Interviewer: A loop on the target, a cupin type-2 domain-containing protein from Eubacteriales, carries a tyrosine with another right beside it. That is our site, and the binder is a 67-residue minibinder.

The target sequence is: MNGEHIDMAQMPWTQIKPGADRITIHGEKCSAVLNRIVFGFPDYYHKHTNEQISYIVSGSCDFTVGELTYHAGQGDFIVIPSDTVHNATVTDPAGCTMLDIFSPRREEFPAGNPGWNAGNGV

The starting binder is: MFRREATLEEIEALLAEAERIIREGFPDPEERRFNLRKAERKYEAARRTGDAADLERLAEGAPDLPF

Predicted complex (target, then binder):
Amino acid sequence: MNGEHIDMAQMPWTQIKPGADRITIHGEKCSAVLNRIVFGFPDYYHKHTNEQISYIVSGSCDFTVGELTYHAGQGDFIVIPSDTVHNATVTDPAGCTMLDIFSPRREEFPAGNPGWNAGNGV
Amino acid sequence: MFRREATLEEIEALLAEAERIIREGFPDPEERRFNLRKAERKYEAARRTGDAADLERLAEGAPDLPF
């Protein structure tokens, strides 16, 4: 299996909802997902079996994990254990961009990277 | 969207619809509980202000998988 270089300048953002854009990169065992979210985007409390590590690329949010809420800004990480309800509320008026790392892959997200096709063929 | 101020009857109808959508859209009890609390907070805010826009948005959409 070869590695893949992804030139992010060539990677289009996909609007998943008004005020939310996404780029999904799938690897063999994990996913890296960029979410770009506007201020005022509605809260959506959810969980999944994937463990998640979120990195705040820019902006800020109140990140709820279970019953606890953390104020997170640029450069911060949030660890979200498997099957733990969470939500991020954007607090920066300019919005918030987050890099979310999942293990295992978030199979339900369509791949953005051109080399990804191994899991979808099964 | 309602006009600038919604009546209590309108706000209560919006809450009932939002709760129905959340109960149907979140089969997991824990996700449902957190999102019902969200709907209740929007309801309380709308009761104080007459501004039901946030609650109306909840009542219009089924939850989907943005994250």

What surrounds that tyrosine?

Designer: It is the target's Y44, in a stretch running D43, Y44, Y45, H46, K47, with E67 and V85 nearby. The binder's second helix lies against this patch. All structures and binding effects here are model predictions, not experimental findings.

Interviewer: Each step mutates the template, meaning the best binder so far, and is compared with it. We begin with R33P. What does that arginine touch?

Designer: R33, in the second helix, forms a salt bridge with the target's E67. The proline version comes out far behind in the prediction, with no reliable binding pose. Proline removes the charge and cannot donate a backbone hydrogen bond, so it probably disrupts the helix too.

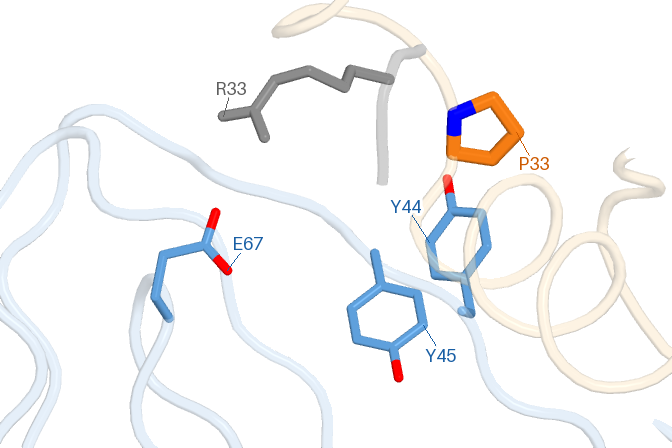
R33P overlaid on the template's pose near Y44, Y45 and E67, with the old side chain gray, the new one orange and target residues blue. These views use one predicted model apiece and draw its polar contacts as dashes; the discussion ignores those that don't recur across predictions.

Interviewer: What about E31D with P66D?

Designer: The binder's E31 rests against the target's H46 and K47 and hydrogen-bonds to the K47 backbone. P66, in the binder's tail, makes a backbone hydrogen bond to the target's R22. This pair falls far behind, and the model cannot place it confidently. Aspartate may be too short at 31, or the tail may need proline's rigidity.

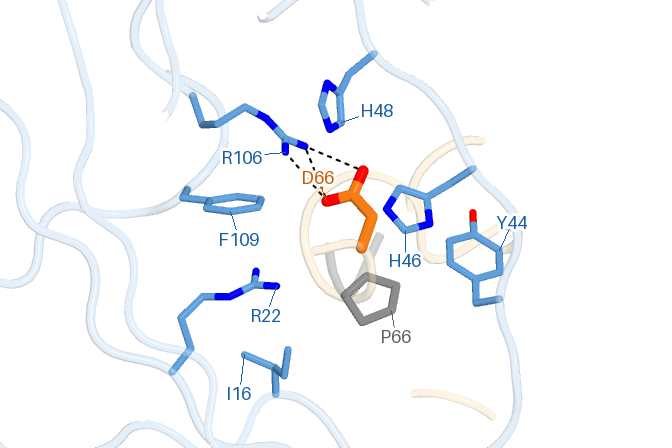
P66D with target residues including R22, H46 and R106.

Interviewer: And E31W together with R41Y?

Designer: E31 has those same contacts, while the binder's R41 hydrogen-bonds to the target's Y45. The prediction puts the variant far behind, without a dependable pose. Tryptophan cannot accept a hydrogen bond as glutamate does, which could matter, but R41Y may contribute too.

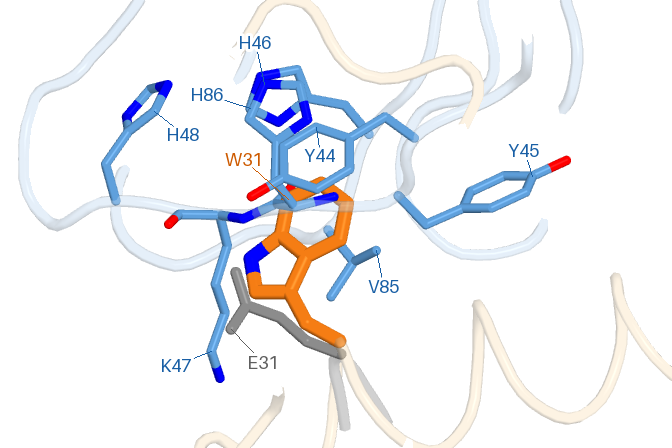
E31W laid onto the template's pose beside H46, K47 and V85.

Interviewer: How does R37N fare?

Designer: R37, also in the second helix, makes a salt bridge to the target's E67. Asparagine comes out behind, and its placement is uncertain. Being short and neutral, it presumably cannot replace a long, positive side chain reaching toward that acid.

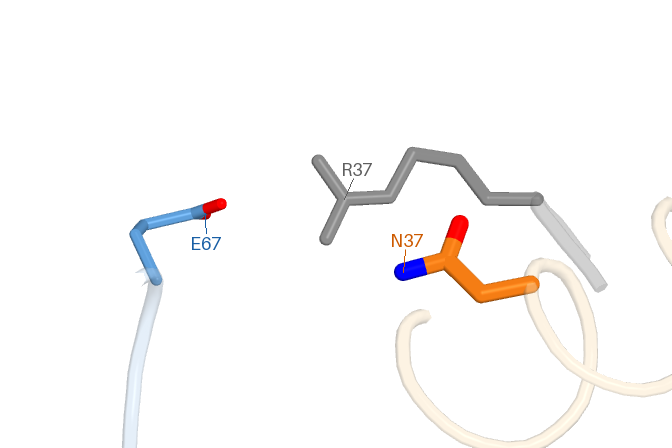
R37N laid onto the template's pose near E67.

Interviewer: Next is N35M, in the same helix.

Designer: The binder's N35 lies against the target's Y45 and hydrogen-bonds to its backbone. Methionine lands far behind in the prediction, with no settled pose. It could offer the ring a greasy surface, but it lacks the amide, so I suspect the hydrogen bond is what is missed.

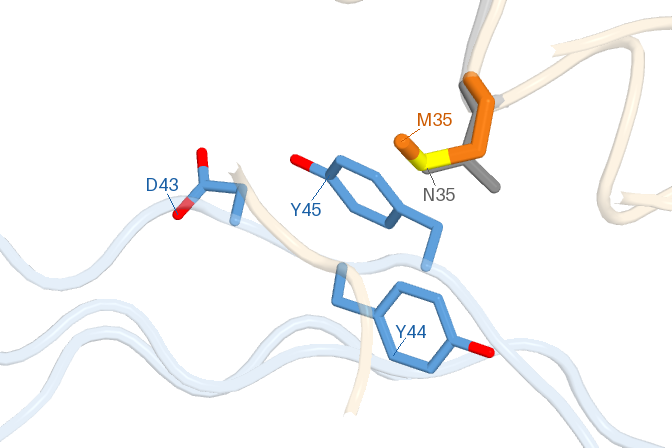
N35M superimposed on the template's pose by D43, Y44 and Y45.

Interviewer: What happens with E30A?

Designer: The binder's E30 pairs its charge with the target's K47 and leans on V85. With alanine, the design comes out far behind and has no trustworthy pose. A methyl group likely supplies neither the charge for the lysine nor the reach to cover the valine.

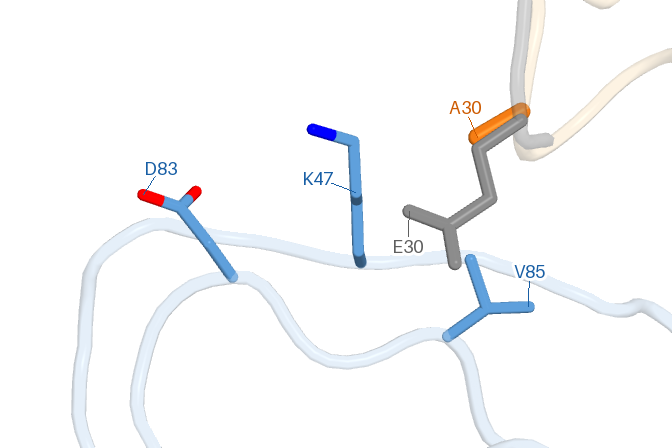
E30A with the target's K47, D83 and V85.

Interviewer: Now R57K and A59I, in the third helix.

Designer: Neither original residue has a steady contact with the target. Together the mutations come out ahead in the prediction and enter the template. K57 just grazes the target's P42 and Y44, while I59 makes no lasting contact.

Elsewhere, the binder's N35 now touches Y44, the L58 backbone hydrogen-bonds to Y44, and K38 trades packing on D43 for a salt bridge with it. The R33 bridge to E67 and the R41 bond to Y45 disappear. Perhaps the helices settle differently, but neither mutation can be credited alone.

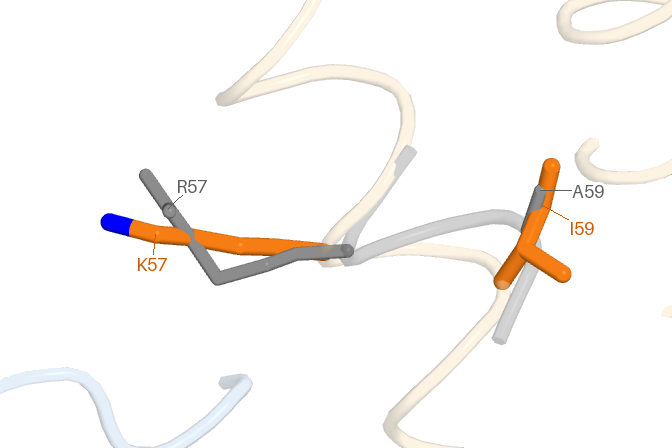
R57K and A59I, with the old binder laid onto the new pose and no target residue close enough to draw.

Interviewer: What does D28A do?

Designer: D28, in the loop before the second helix, forms a salt bridge with the target's K47. Alanine leaves the design far behind, with no convincing pose. Given E30A, it seems K47 is best met by both acids. The aspartate might also stabilize the start of the helix.

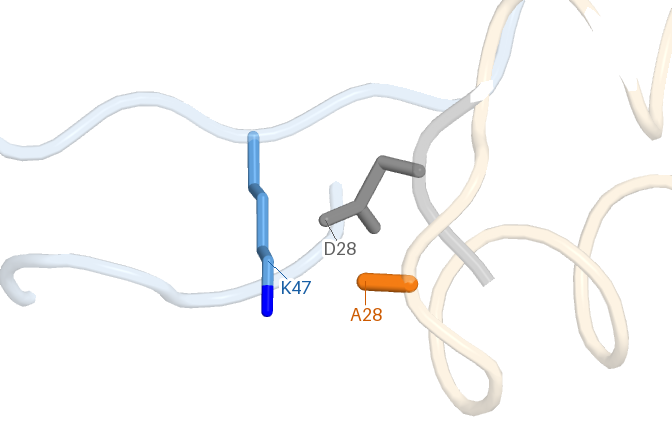
D28A beside the target's K47.

Interviewer: Then K38N, in the second helix.

Designer: The binder's K38 has a salt bridge to the target's D43, a hydrogen bond to its backbone, and contact with Y45. Asparagine comes out far ahead in the prediction, so it joins the template.

Of those contacts, N38 keeps only Y45. However, the binder's K42 now pairs with D43, R33 regains E67, and K57 hydrogen-bonds to the backbone of the target's G40. The N35 and L58 contacts with Y44 go. A compact residue at 38 may let K42 reach D43, though the contacts do not fully explain so large a gain.

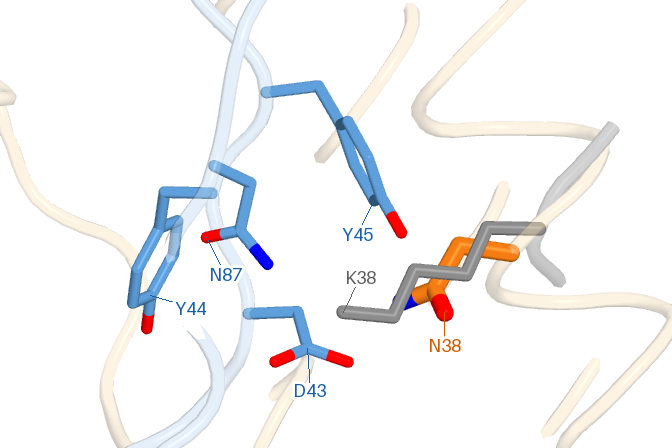
K38N among the target's D43, Y44, Y45 and N87.

Interviewer: Suppose we combine F34M and N38H.

Designer: The binder's F34 spreads across the target's Y45, G66, E67 and V85, and N38 touches Y45. The combination comes out behind. M34 retains only Y45 and V85. H38 keeps Y45, sits against D43 and hydrogen-bonds to its side chain and backbone. L58 returns to Y44, but K42 loses its bridge to D43. Reduced coverage at 34 or the displaced lysine could outweigh the added bonds.

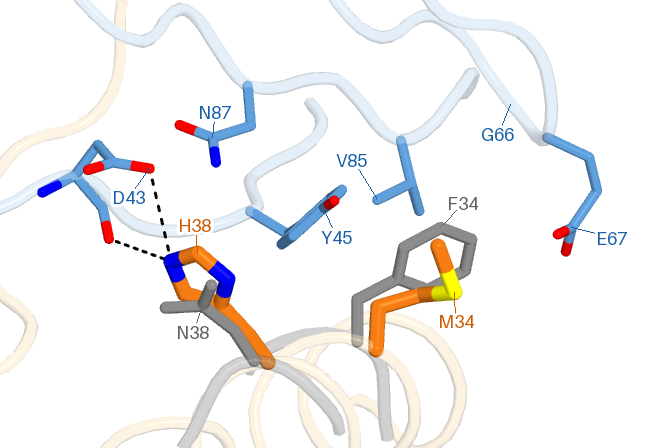
F34M and N38H with target residues including D43, Y45, E67 and V85.

Interviewer: And F34T with N35M?

Designer: F34 covers that same patch, and N35 holds the backbone of the target's Y45. The prediction places this pair far behind and yields no firm pose. N35M was already costly alone, so this says little about threonine, although it is small for the space a phenyl ring fills.

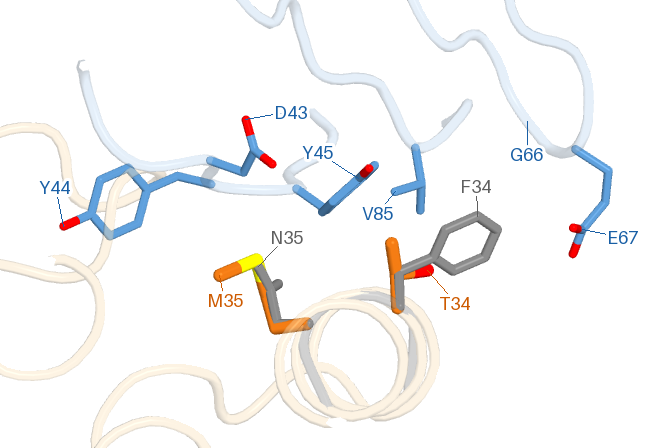
F34T and N35M overlaid on the template's pose near Y45, G66, E67 and V85.

Interviewer: What about G61Q, in the third helix?

Designer: The G61 backbone hydrogen-bonds to the target's Y44. Glutamine comes out about level, and the template keeps glycine. Q61 rests on the target's P42 instead. The binder's N35 touches Y44, N38 bonds to the D43 backbone and K42 presses against D43, while R33 loses E67. The gains and losses appear to cancel.

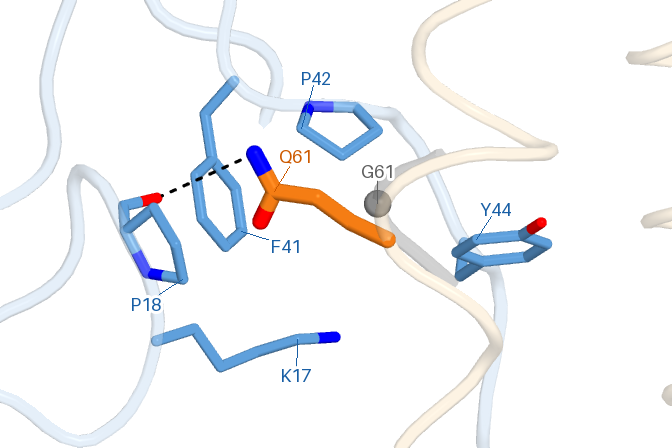
G61Q near the target's K17, P42 and Y44.

Interviewer: Take N35L with A62I.

Designer: N35 has its packing and backbone bond at the target's Y45, while A62, in the binder's tail, only brushes Y44. This variant ends up far behind in the prediction. I62 still just brushes Y44, and L35 keeps the packing but loses the hydrogen bond. That fits a need for the amide, though isoleucine may carry its own cost.

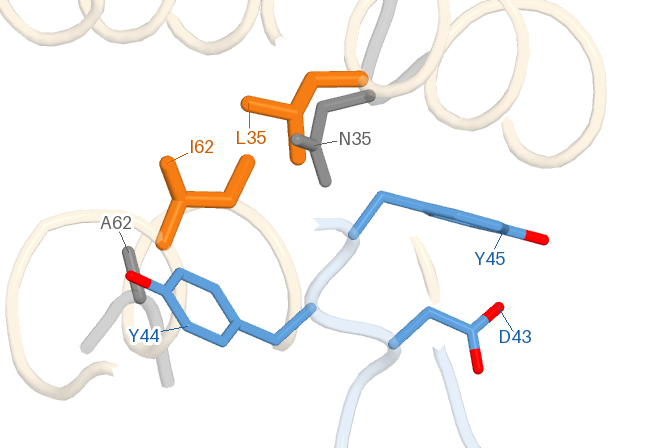
N35L and A62I beside D43, Y44 and Y45.

Interviewer: How about N35V and P63Y?

Designer: N35 again starts out bonded to the target's Y45, and the tail's P63 nestles against the target's K17 and Y44. The result is far behind, with no pose to rely on. Valine, like methionine and leucine, cannot replace the amide's bond, and removing proline may loosen the tail. Their effects cannot be separated.

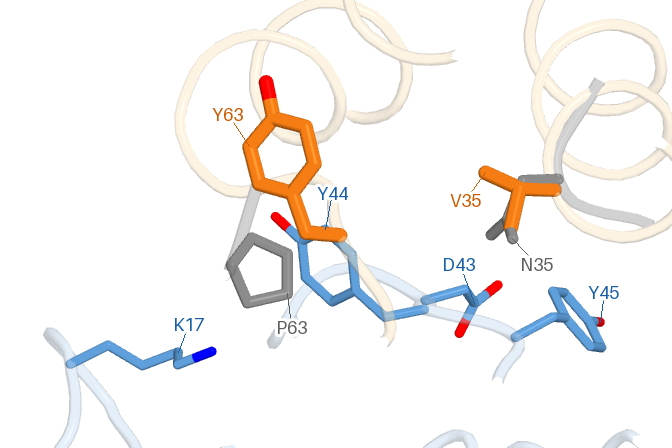
N35V and P63Y laid onto the template's pose near K17, Y44 and Y45.

Interviewer: What do F34L and F67W give?

Designer: F34 spans the target's Y45, G66, E67 and V85. The binder's terminal F67 sits against the target's I16, N35, I37 and F41, with a backbone hydrogen bond to H46. These mutations come out far behind.

L34 reaches only Y45 and V85, and W67 only I16 and H46. The binder's I22 and N35 pick up Y44, while K57 swaps its G40 bond and P42 contact for packing on G40. Leucine may cover too little, and tryptophan may be too bulky for the hydrophobic pocket.

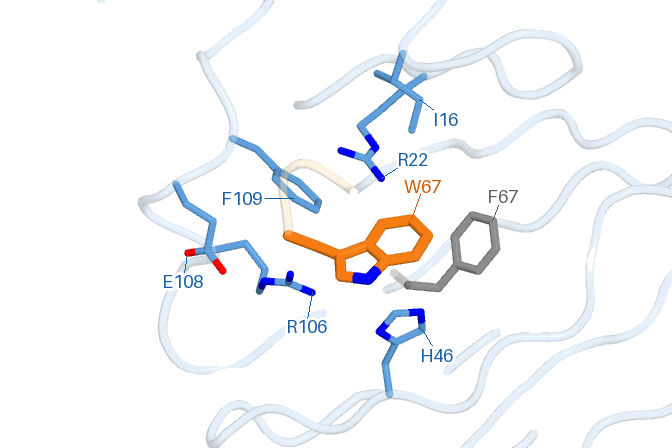
F67W near I16, H46 and R106, with the old binder laid onto the new pose.

Interviewer: And E31R with F67Y?

Designer: E31 lies along the target's H46 and K47, bonded to the K47 backbone, and F67 occupies that pocket. In the prediction, the pair trails far behind. R31 keeps the packing without the bond, and Y67 leaves the pocket for the target's E108. The binder's N35 and L58 gain contacts with Y44, and N38 with D43. Positive charge beside K47 could be unfavorable, as could burying tyrosine's hydroxyl.

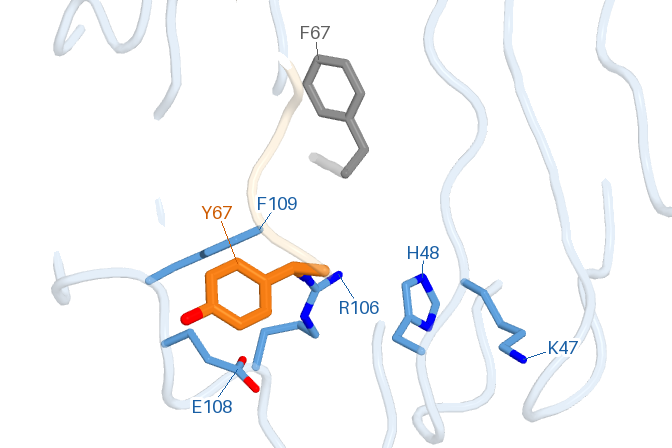
F67Y near H48, R106 and E108, with the old binder laid onto the new pose.

Interviewer: What happens with A62G?

Designer: The tail's A62 makes only glancing contact with the target's Y44. Glycine comes out ahead in the prediction and is carried forward. Its backbone hydrogen-bonds to the target's K17. The binder's N35 touches Y44, L58 bonds to Y44 through its backbone, and N38 bonds to the D43 backbone. R33 loses E67, and K57 loses G40 and P42. Glycine's flexibility plausibly lets the tail turn toward K17.

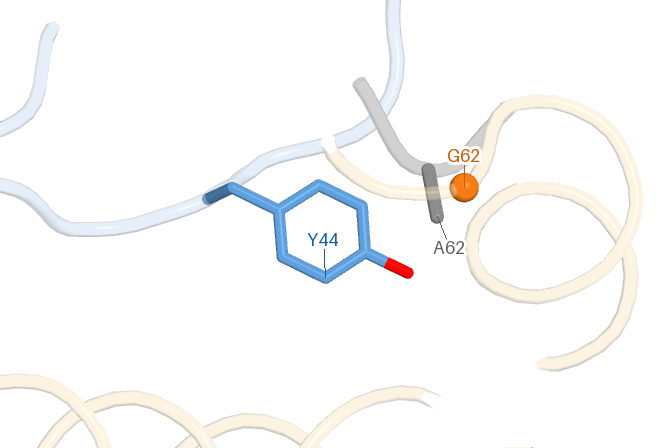
A62G beside the target's Y44.

Interviewer: Which design is best overall?

Designer: The one with K38N, R57K, A59I and A62G. It comes out far ahead of the start in the prediction, with a confidently modelled interface.

Its sequence is: MFRREATLEEIEALLAEAERIIREGFPDPEERRFNLRNAERKYEAARRTGDAADLEKLIEGGPDLPF

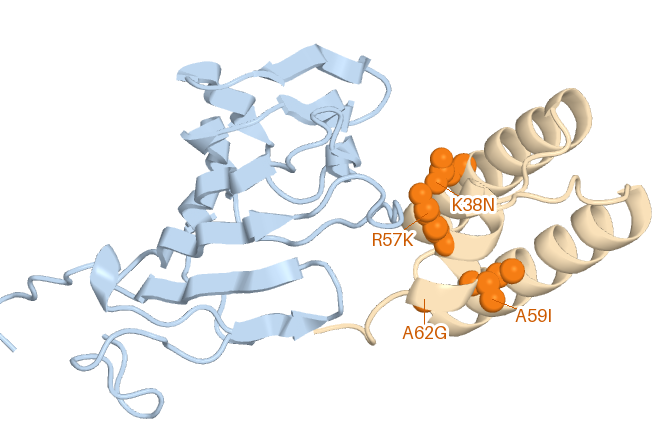
The whole final complex, with the target pale blue, the binder pale orange and side chains that differ from the start as orange spheres.

Interviewer: So what does this target want from a binder?

Designer: The predictions favor acids at binder positions 28 and 30 facing the target's K47, and a long, positive side chain at 37 facing E67. At 35 they favor asparagine, bonded to the Y45 backbone. At 38 they prefer asparagine to lysine, with the binder's K42 pairing with D43. The target's Y44 is surrounded by the binder's I22, F26, N35, L58 and P63, and glycine at 62 suits the approach to K17.

Glutamate at 31 and phenylalanines at 34 and 67 also look worth keeping, though they were only changed alongside other residues. The predictions discourage proline in the interface helix, stripping the charges at 28, 30 or 37, and replacing the amide at 35 with a hydrophobic side chain.